The binder covers a patch of Stage 0 sporulation protein A from Bacillota where helices meet loops. The helices present acidic side chains alongside aromatic ones and a methionine, while the loops add a tryptophan, phenylalanines and prolines.

Target sequence: MEMTLDKRISQMLHEYEMKPSIRGYRYLREAIKLVYENEGYLNAITKELYPTIAEKYETEWSRVERAIRYAIQSAWFHNPFSPSRPTNSEFIAMAAEDLRWKSQGIA

The binder is a nanobody, numbered sequentially along its chain rather than by an antibody scheme.

Starting sequence: EVQLVESGGGLVQPGGSLRLSCAASGFTFRDYWMHWVRQAPGKGLEWIGRISPGGVTSYAPSLKSLVTISRDNSKNTLYLQMNSLRAEDTATYYCVRTLFFSPNPKNLHWGQGTTVTVSS

Co-folded model of the target and the binder:
């Protein structure tokens, strides 16, 4: 049985040691899913991505942005390979692309 | 067992070029983010850059014009091309595997390193 996209995203966030109880977790998961399905959201983060998530969870787009930022910050590890914490858009874009690449794998 | 074996190091004159290789085995190479890191004698670790499973690169700003990272997923091999070498590039060079672009220390796997000496 092939894993669903939701399960694949949750597994990725688990590897970042991000706890599901963090408020931004569900927003970040939704952001990654939306960008995976439609890369056009990367060109309209504030105008479309955050408002779409905010509507779904009955909150404000600025709270979505802040909660995602804090969730990424909570998972970030300081070492020689992490010269700076990524922005929300960088994290979301890289996560979605990584998932897309792995779904295109021949084996 | 995860194995990363660097090669291609040696003595090179200033202004020269060198390509380092990292042979990977024991894991699905195409699924992992790879990095190059170096350590000059008596100095700390310096991150050189990374490459995504799909080939998207990112480099330390000070090295961006001097190095190129590439990968050949069909050969399970990571490469570092270095140009216009200087004495300050003398170091041990390591390839490092990470699961994602953000290195979680528990998921790091290091190669043994290959030494590059830039000297007249």
């Amino acid at each position: 049985m092939e894993m669903t996209l939701d399960k694949r995203i949750s597994q990725m966030l688990h590897e970042y040691e991000m706890k599901p109880s963090i408020r931004g977790y569900r927003y970040l998961r939704e952001a990654i899913k939306l960008v995976y399905e439609n890369e056009g959201y990367l060109n309209a983060i504030t105008k479309e991505l955050y408002p779409t998530i905010a509507e779904k969870y009955e909150t404000e787009w600025s709270r979505v942005e802040r909660a995602i930022r804090y969730a990424i910050q909570s998972a970030w590890f300081h070492n020689p390979f992490s010269p700076s914490r990524p922005t929300n858009s960088e994290f979301i874009a890289m996560a979605a692309e990584d998932l897309r690449w792995k779904s295109q794998g021949i084996a | 067992e995860v194995q990363l074996v660097e090669s291609g190091g040696g003595l090179v004159q200033p202004g020269g070029s060198l390509r380092l290789s990292c042979a990977a085995s024991g894991f699905t190479f195409r699924d992992y983010w790879m990095h190059w890191v170096r350590q000059a004698p008596g100095k700390g670790l310096e991150w050189i850059g990374r490459i995504s499973p799909g080939g998207v690169t990112s480099y330390a700003p000070s090295l961006k014009s001097l190095v190129t990272i590439s990968r050949d997923n069909s050969k399970n091999t990571l490469y570092l091309q270095m140009n216009s070498l200087r004495a300050e590039d003398t170091a041990t060079y390591y390839c490092v595997r990470t699961l994602f672009f953000s290195p979680n220390p528990k998921n790091l796997h290091w190669g043994q390193g290959t030494t590059v000496t830039v000297s007249s």

All structures and outcomes here are computed from models of the interface, and none is measured. Each step mutates the working design, the best binder so far, and is compared with it.

## Step 1: Pro53 and Thr98

What happens on mutating proline 53 to histidine and threonine 98 to serine?

Prediction: Predicted affinity decreases, and the starting design stays. In CDR2, Pro53 rests against target Trp101. Histidine keeps that contact, reaches target Glu97 and hydrogen-bonds to target Asp98. Binder position 98, in CDR3, has no steady contact either way, while binder Pro103 stops packing against target Asn79. The added contacts bring no net benefit, and either mutation could be responsible.

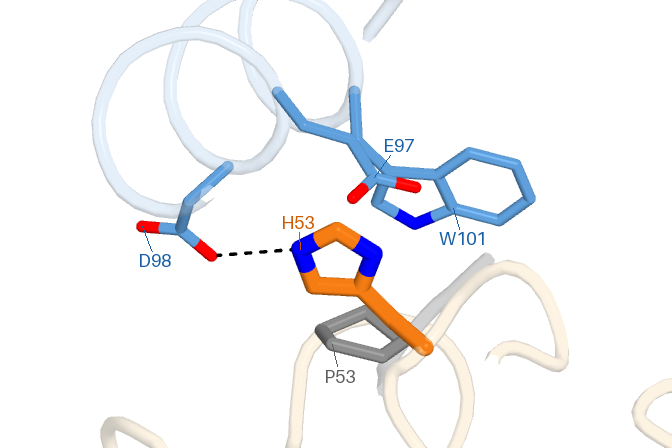
Proline 53 to histidine, with the old side chain in gray, the new one in orange, and target Glu97, Asp98 and Trp101 in blue. Throughout, dashed lines are the polar contacts of just the one model drawn; the text goes by what most predictions agree on, which may be fewer bonds.

## Step 2: Phe101 and Pro103

How does CDR3 respond to phenylalanine 101 to threonine with proline 103 to leucine?

Prediction: The pair is predicted to be severely damaging and is dropped. Phe101 lies against target Trp76, Phe91 and Met94, and Pro103 against target Asn79, Phe81 and Ser82. The mutant cannot be placed reliably on the target. Threonine may be too small and polar for that hydrophobic cluster, though it is not tested alone.

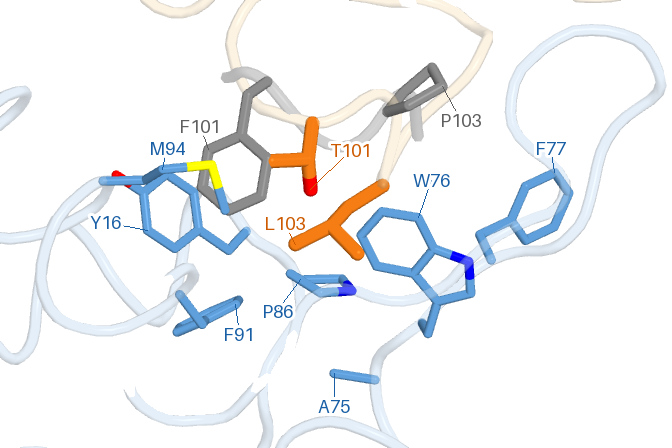
Phenylalanine 101 to threonine and proline 103 to leucine, near target Trp76, Phe77, Phe91 and Met94.

## Step 3: Gly54 and Phe100

What follows from glycine 54 to serine and phenylalanine 100 to asparagine?

Prediction: Predicted affinity increases, and both mutations enter the working design. In CDR2, Gly54 only grazes target Trp101, whereas serine packs against it and hydrogen-bonds to target Glu97. In CDR3, Asn100 keeps the phenylalanine's contact with target Tyr16 but gives up target Met12 and Glu15. Binder Val56 also gains target Met94. The new contacts may outweigh several losses along CDR3, but the credit cannot be divided between the mutations.

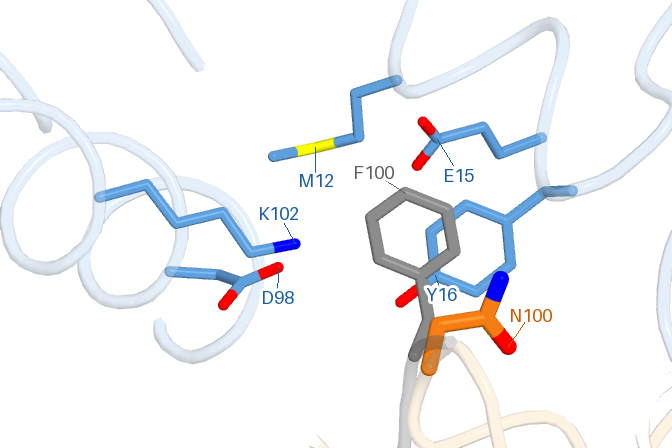
Phenylalanine 100 to asparagine, near target Met12, Glu15 and Tyr16.

## Step 4: Val56 and Asn100

What is the effect of valine 56 to isoleucine with asparagine 100 to tyrosine?

Prediction: This combination is predicted to be damaging and is not kept. Tyr100 reaches beyond target Tyr16 to target Met12, Glu15 and Asp98. However, Ile56 in CDR2 nearly loses the valine's contact with target Met94, and the hydrogen bond from binder Asn104 shifts from target Glu17 to the backbone of target Glu15. The ring's extra packing may come at its neighbours' expense.

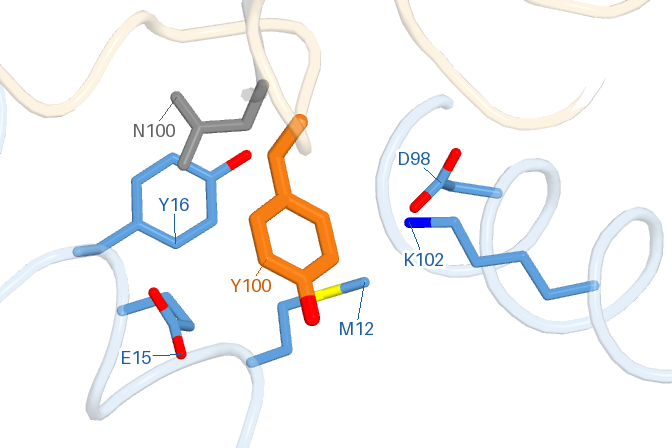
Asparagine 100 to tyrosine, near target Met12, Glu15, Tyr16 and Asp98.

## Step 5: Asn100 and Asn104

How do asparagine 100 to phenylalanine and asparagine 104 to valine fare?

Prediction: Predicted affinity decreases, so both asparagines stay. Phe100 adds target Phe91, Met94 and Ala95 to the contact with target Tyr16. Val104 sits against target Glu17 and Phe77, but its side chain cannot make the asparagine's hydrogen bond to that glutamate. Binder Pro103 also loses its backbone bond to target Asn79. Trading polar bonds for packing may be the cost.

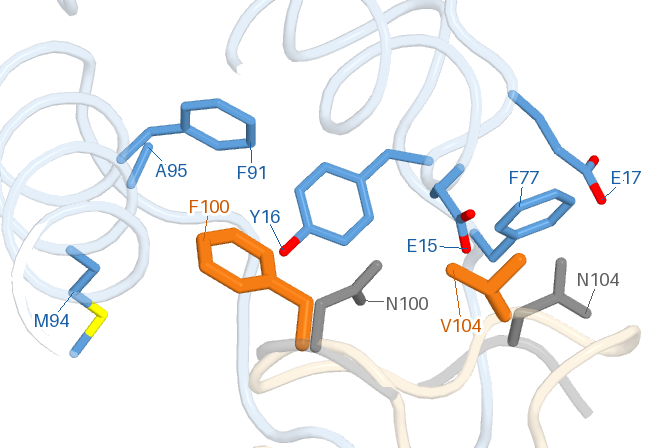
Asparagine 100 to phenylalanine and asparagine 104 to valine, near target Tyr16, Glu17, Phe77 and Phe91.

## Step 6: Asp31 and Phe101

What about aspartate 31 to asparagine with phenylalanine 101 to glutamate?

Prediction: Predicted affinity decreases sharply, and neither mutation is kept. Asp31 in CDR1 merely brushes target Trp101 and Lys102, while binder Phe101 nestles among target Tyr16, Trp76, Pro86, Phe91 and Met94. No dependable complex emerges for the mutant. Burying a charge among nonpolar groups is costly, which makes the glutamate the likelier cause.

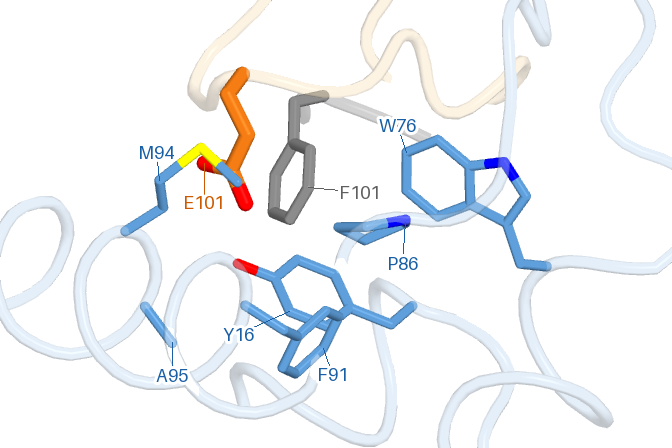
Phenylalanine 101 to glutamate, near target Tyr16, Trp76, Pro86, Phe91 and Met94.

## Step 7: Trp33

What does tryptophan 33 to isoleucine do?

Prediction: It is predicted to be highly damaging, and Trp33 stays. This CDR1 tryptophan leans on target Met94, and with isoleucine the binder's placement becomes uncertain. Hydrophobic character alone seems insufficient here, so the reach or flat shape of a ring may matter.

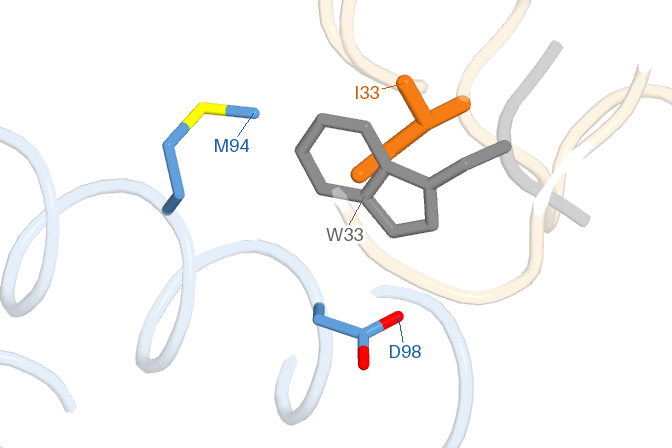
Tryptophan 33 to isoleucine, near target Met94 and Asp98.

## Step 8: Pro105

How does proline 105 to threonine affect the design?

Prediction: Predicted affinity decreases, and the proline is retained. Pro105 in CDR3 only skims target Phe77 and Asn79, and threonine finds no steady partner. Binder Lys106 gains packing against target Glu17, while binder Val56 loses target Met94. These contacts explain little; proline's rigidity may help shape the loop.

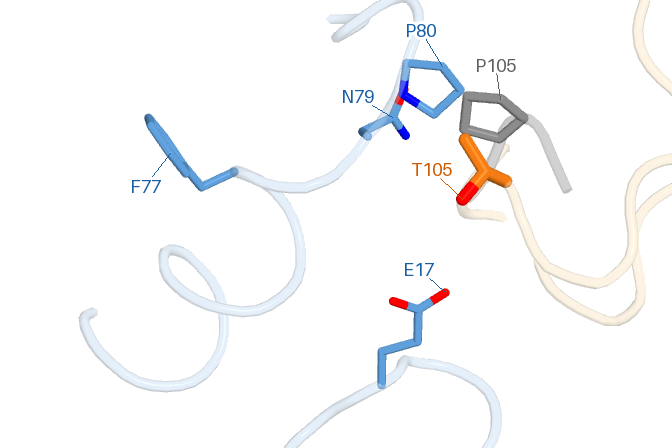
Proline 105 to threonine, near target Glu17, Phe77, Asn79 and Pro80.

## Step 9: Asn100

What comes of asparagine 100 to methionine?

Prediction: The mutation is predicted to be damaging and is set aside. Methionine keeps target Tyr16 and adds target Phe91, Met94 and Ala95. Yet binder Ser54 loses its hydrogen bond to target Glu97, binder Lys106 its salt bridge with target Glu17, and binder Val56 its contact with target Met94. As in steps 4 and 5, a larger residue here appears to disturb contacts elsewhere.

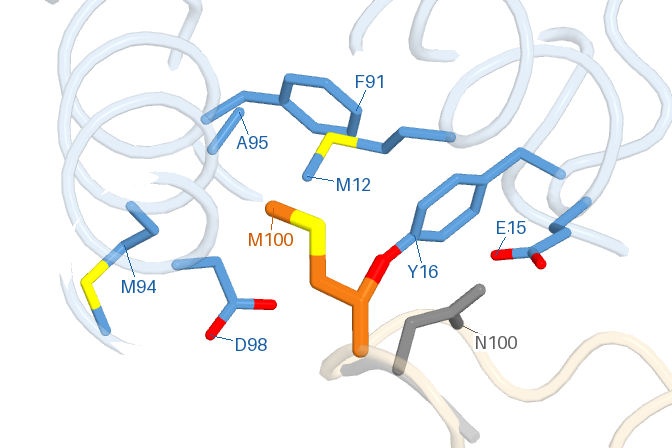
Asparagine 100 to methionine, near target Tyr16, Phe91, Met94 and Ala95.

## Step 10: Phe101

What is the result of phenylalanine 101 to methionine?

Prediction: The mutation is predicted to be advantageous and joins the working design. Met101 touches the same five target residues as the phenylalanine and adds a backbone hydrogen bond to target Tyr16. Binder Pro105 also settles against target Phe77. A flexible hydrophobic chain may fill the cluster while letting the backbone sit more favorably.

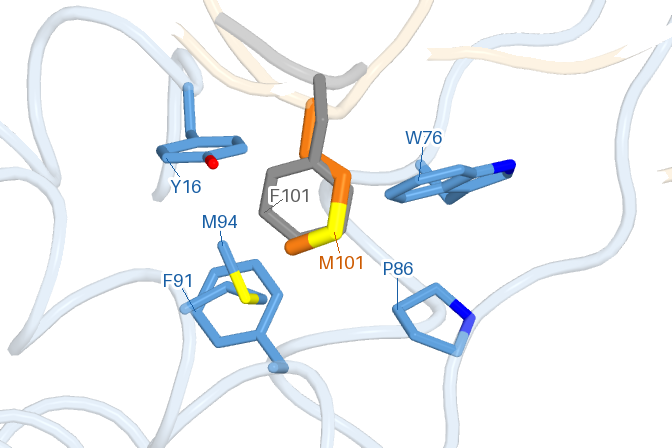
Phenylalanine 101 to methionine, near target Tyr16, Trp76, Pro86, Phe91 and Met94.

## Step 11: Trp33 and Pro103

What happens with tryptophan 33 to tyrosine and proline 103 to leucine?

Prediction: Predicted affinity increases, and both are carried forward. Tyr33 exchanges the tryptophan's contact with target Met94 for packing and a hydrogen bond with target Asp98, a natural partner for its hydroxyl. Leu103 keeps target Phe81 and gains target Pro83, giving up the proline's contacts with target Trp76, Phe77 and Asn79. Each new side chain suits its neighbours chemically, but neither effect is isolated.

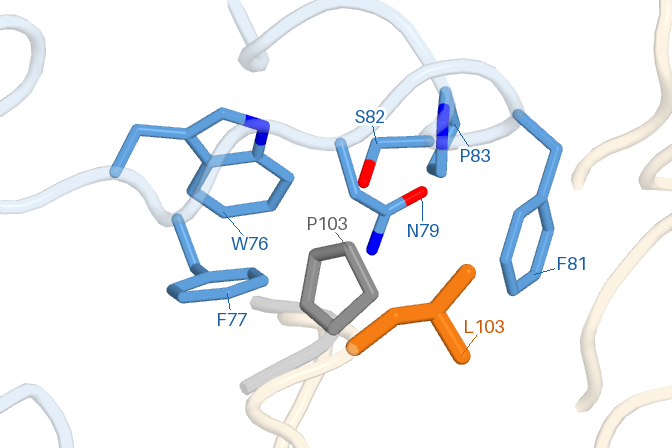
Proline 103 to leucine, near target Trp76, Phe77, Asn79, Phe81 and Pro83.

## Step 12: Ser54 and Leu103

How do serine 54 to alanine and leucine 103 to arginine fare?

Prediction: Together they are predicted to be strongly damaging and are discarded. Ala54 keeps target Trp101 but loses target Glu97. Arg103 retains target Phe81 and Pro83 and hydrogen-bonds to target Ser82, while binder Ser102 loses its bond to the backbone of target Phe77. A charged side chain may fit poorly against this largely nonpolar loop.

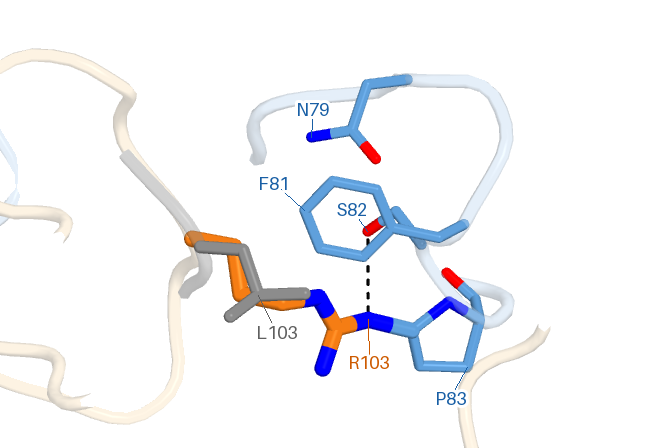
Leucine 103 to arginine, near target Asn79, Phe81, Ser82 and Pro83.

## Step 13: Ser54 and Asn107

What if serine 54 to alanine comes with asparagine 107 to aspartate?

Prediction: The pair is predicted to be tolerated, with about the same result, and the working design is unchanged. Ala54 again loses the hydrogen bond to target Glu97, and CDR3 position 107 hardly reaches target Glu15 in either form. The serine's bond therefore looks dispensable, which points toward arginine as the main problem in step 12.

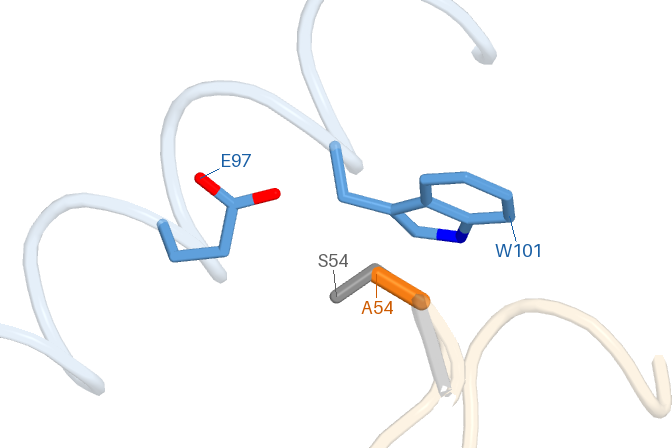
Serine 54 to alanine, near target Glu97 and Trp101.

## Step 14: Ser54 and Met101

What follows from serine 54 to glycine and methionine 101 to phenylalanine?

Prediction: Restoring these starting residues greatly decreases predicted affinity, so Ser54 and Met101 stay. Glycine loses target Glu97 and, unlike alanine, most of the contact with target Trp101. Binder Phe101 still occupies the hydrophobic cluster but lacks the backbone bond to target Tyr16, and binder Ser102 loses its bond to target Phe77. Both mutations may contribute.

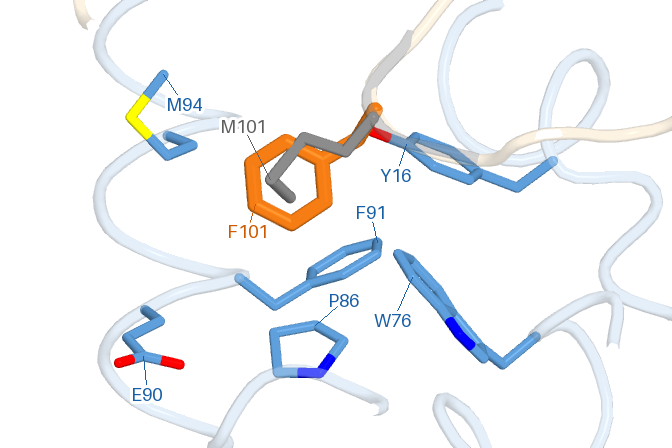
Methionine 101 to phenylalanine, near target Tyr16, Trp76, Pro86, Phe91 and Met94.

## Step 15: Arg30 and Tyr33

How does CDR1 respond to arginine 30 to tyrosine with tyrosine 33 to arginine?

Prediction: The exchange is predicted to be severely damaging and is dropped. Arg30 lies against target Trp101 and bonds to it through the backbone, while Tyr33 bonds to target Asp98. The mutant has no trustworthy bound arrangement to inspect. Losing the ring at position 33 would fit step 7, although position 30 may share the blame.

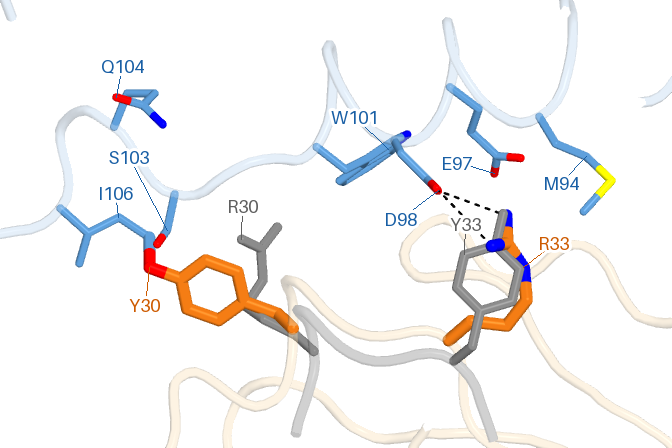
Arginine 30 to tyrosine and tyrosine 33 to arginine, near target Met94, Glu97, Asp98 and Trp101.

## Step 16: Ser52 and Val56

What do serine 52 to tyrosine and valine 56 to glutamate do in CDR2?

Prediction: Predicted affinity decreases steeply, and neither is kept. Ser52 scarcely meets target Met94 and Asp98. Tyrosine packs against that methionine, as does Glu56 in the valine's place, but binder Ser54 loses its bond to target Glu97, and both it and Arg30 stop packing against target Trp101. Crowding by the ring, or repulsion between glutamate and the acidic helix, could explain this.

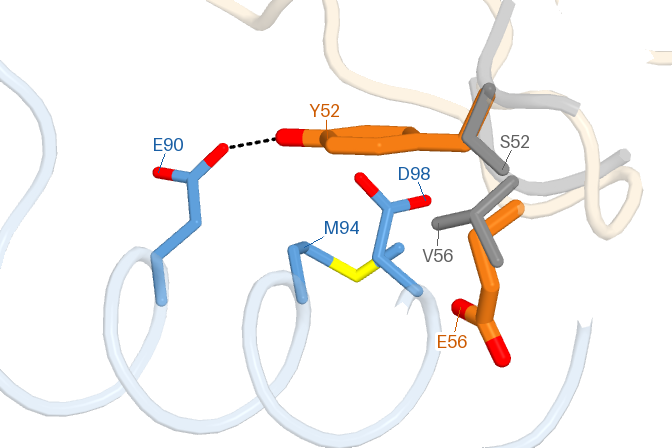
Serine 52 to tyrosine and valine 56 to glutamate, near target Glu90, Met94 and Asp98.

## Step 17: Val56

What is the effect of valine 56 to leucine?

Prediction: Predicted affinity is essentially unchanged, and valine stays. Leucine keeps target Met94 and also reaches target Glu97, while binder Tyr33 gains contact with the same methionine. There seems to be room for the longer side chain, but little benefit from it.

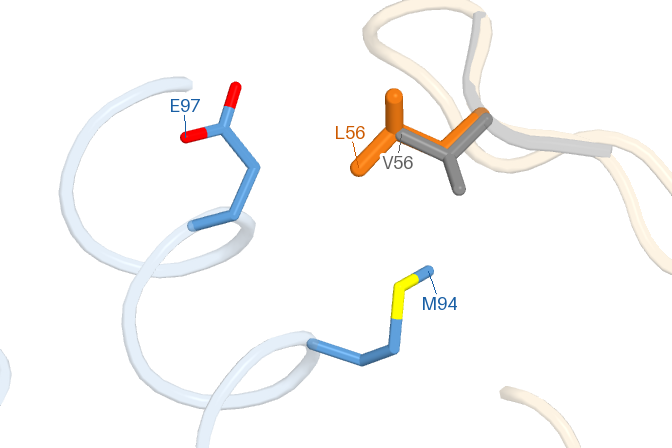
Valine 56 to leucine, near target Met94 and Glu97.

## What does this target want from a binder?

The best design is the one reached in step 11, with predicted affinity far above that of the start. It carries tryptophan 33 to tyrosine, glycine 54 to serine, phenylalanine 100 to asparagine, phenylalanine 101 to methionine and proline 103 to leucine.

Final sequence: EVQLVESGGGLVQPGGSLRLSCAASGFTFRDYYMHWVRQAPGKGLEWIGRISPSGVTSYAPSLKSLVTISRDNSKNTLYLQMNSLRAEDTATYYCVRTLNMSLNPKNLHWGQGTTVTVSS

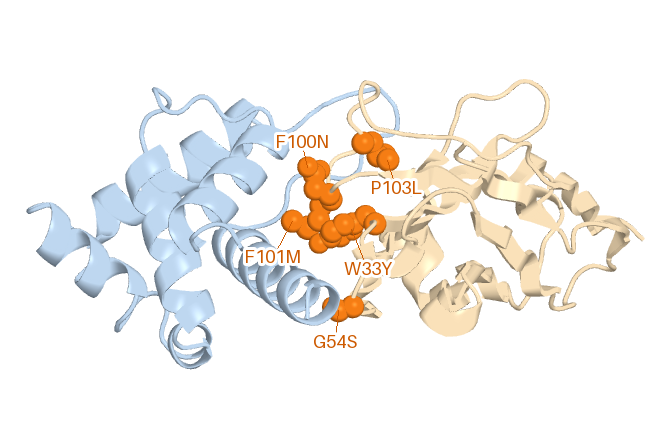
The final complex, with the target in pale blue, the binder in pale orange and side chains that differ from the start as orange spheres.

The predictions favor a CDR3 with a hydrophobic centre and polar flanks. Flexible Met101 fits against target Trp76, Phe91 and Met94. Binder Leu103 joins framework Val37, Leu45, Trp47 and Trp110 around target Phe81. The binder's small polar Asn100 and Ser102 bond to the target backbone, its Asn104 and Lys106 engage target Glu17, and its Pro105 rests on target Phe77.

Along the target's acidic helix, they favor an aromatic residue at binder position 33, where tyrosine can bond to target Asp98. Serine or alanine at binder position 54 joins Arg30 and Pro53 against target Trp101, and valine or leucine at position 56 covers target Met94.

They disfavor bulky residues at binder position 100, loss of the ring at 33 and threonine at 105. On the evidence of paired mutations only, they also argue against threonine or glutamate at 101, arginine at 103, and tyrosine at 52 combined with glutamate at 56. Extra contacts at one position are a poor guide to predicted affinity when existing contacts are lost elsewhere.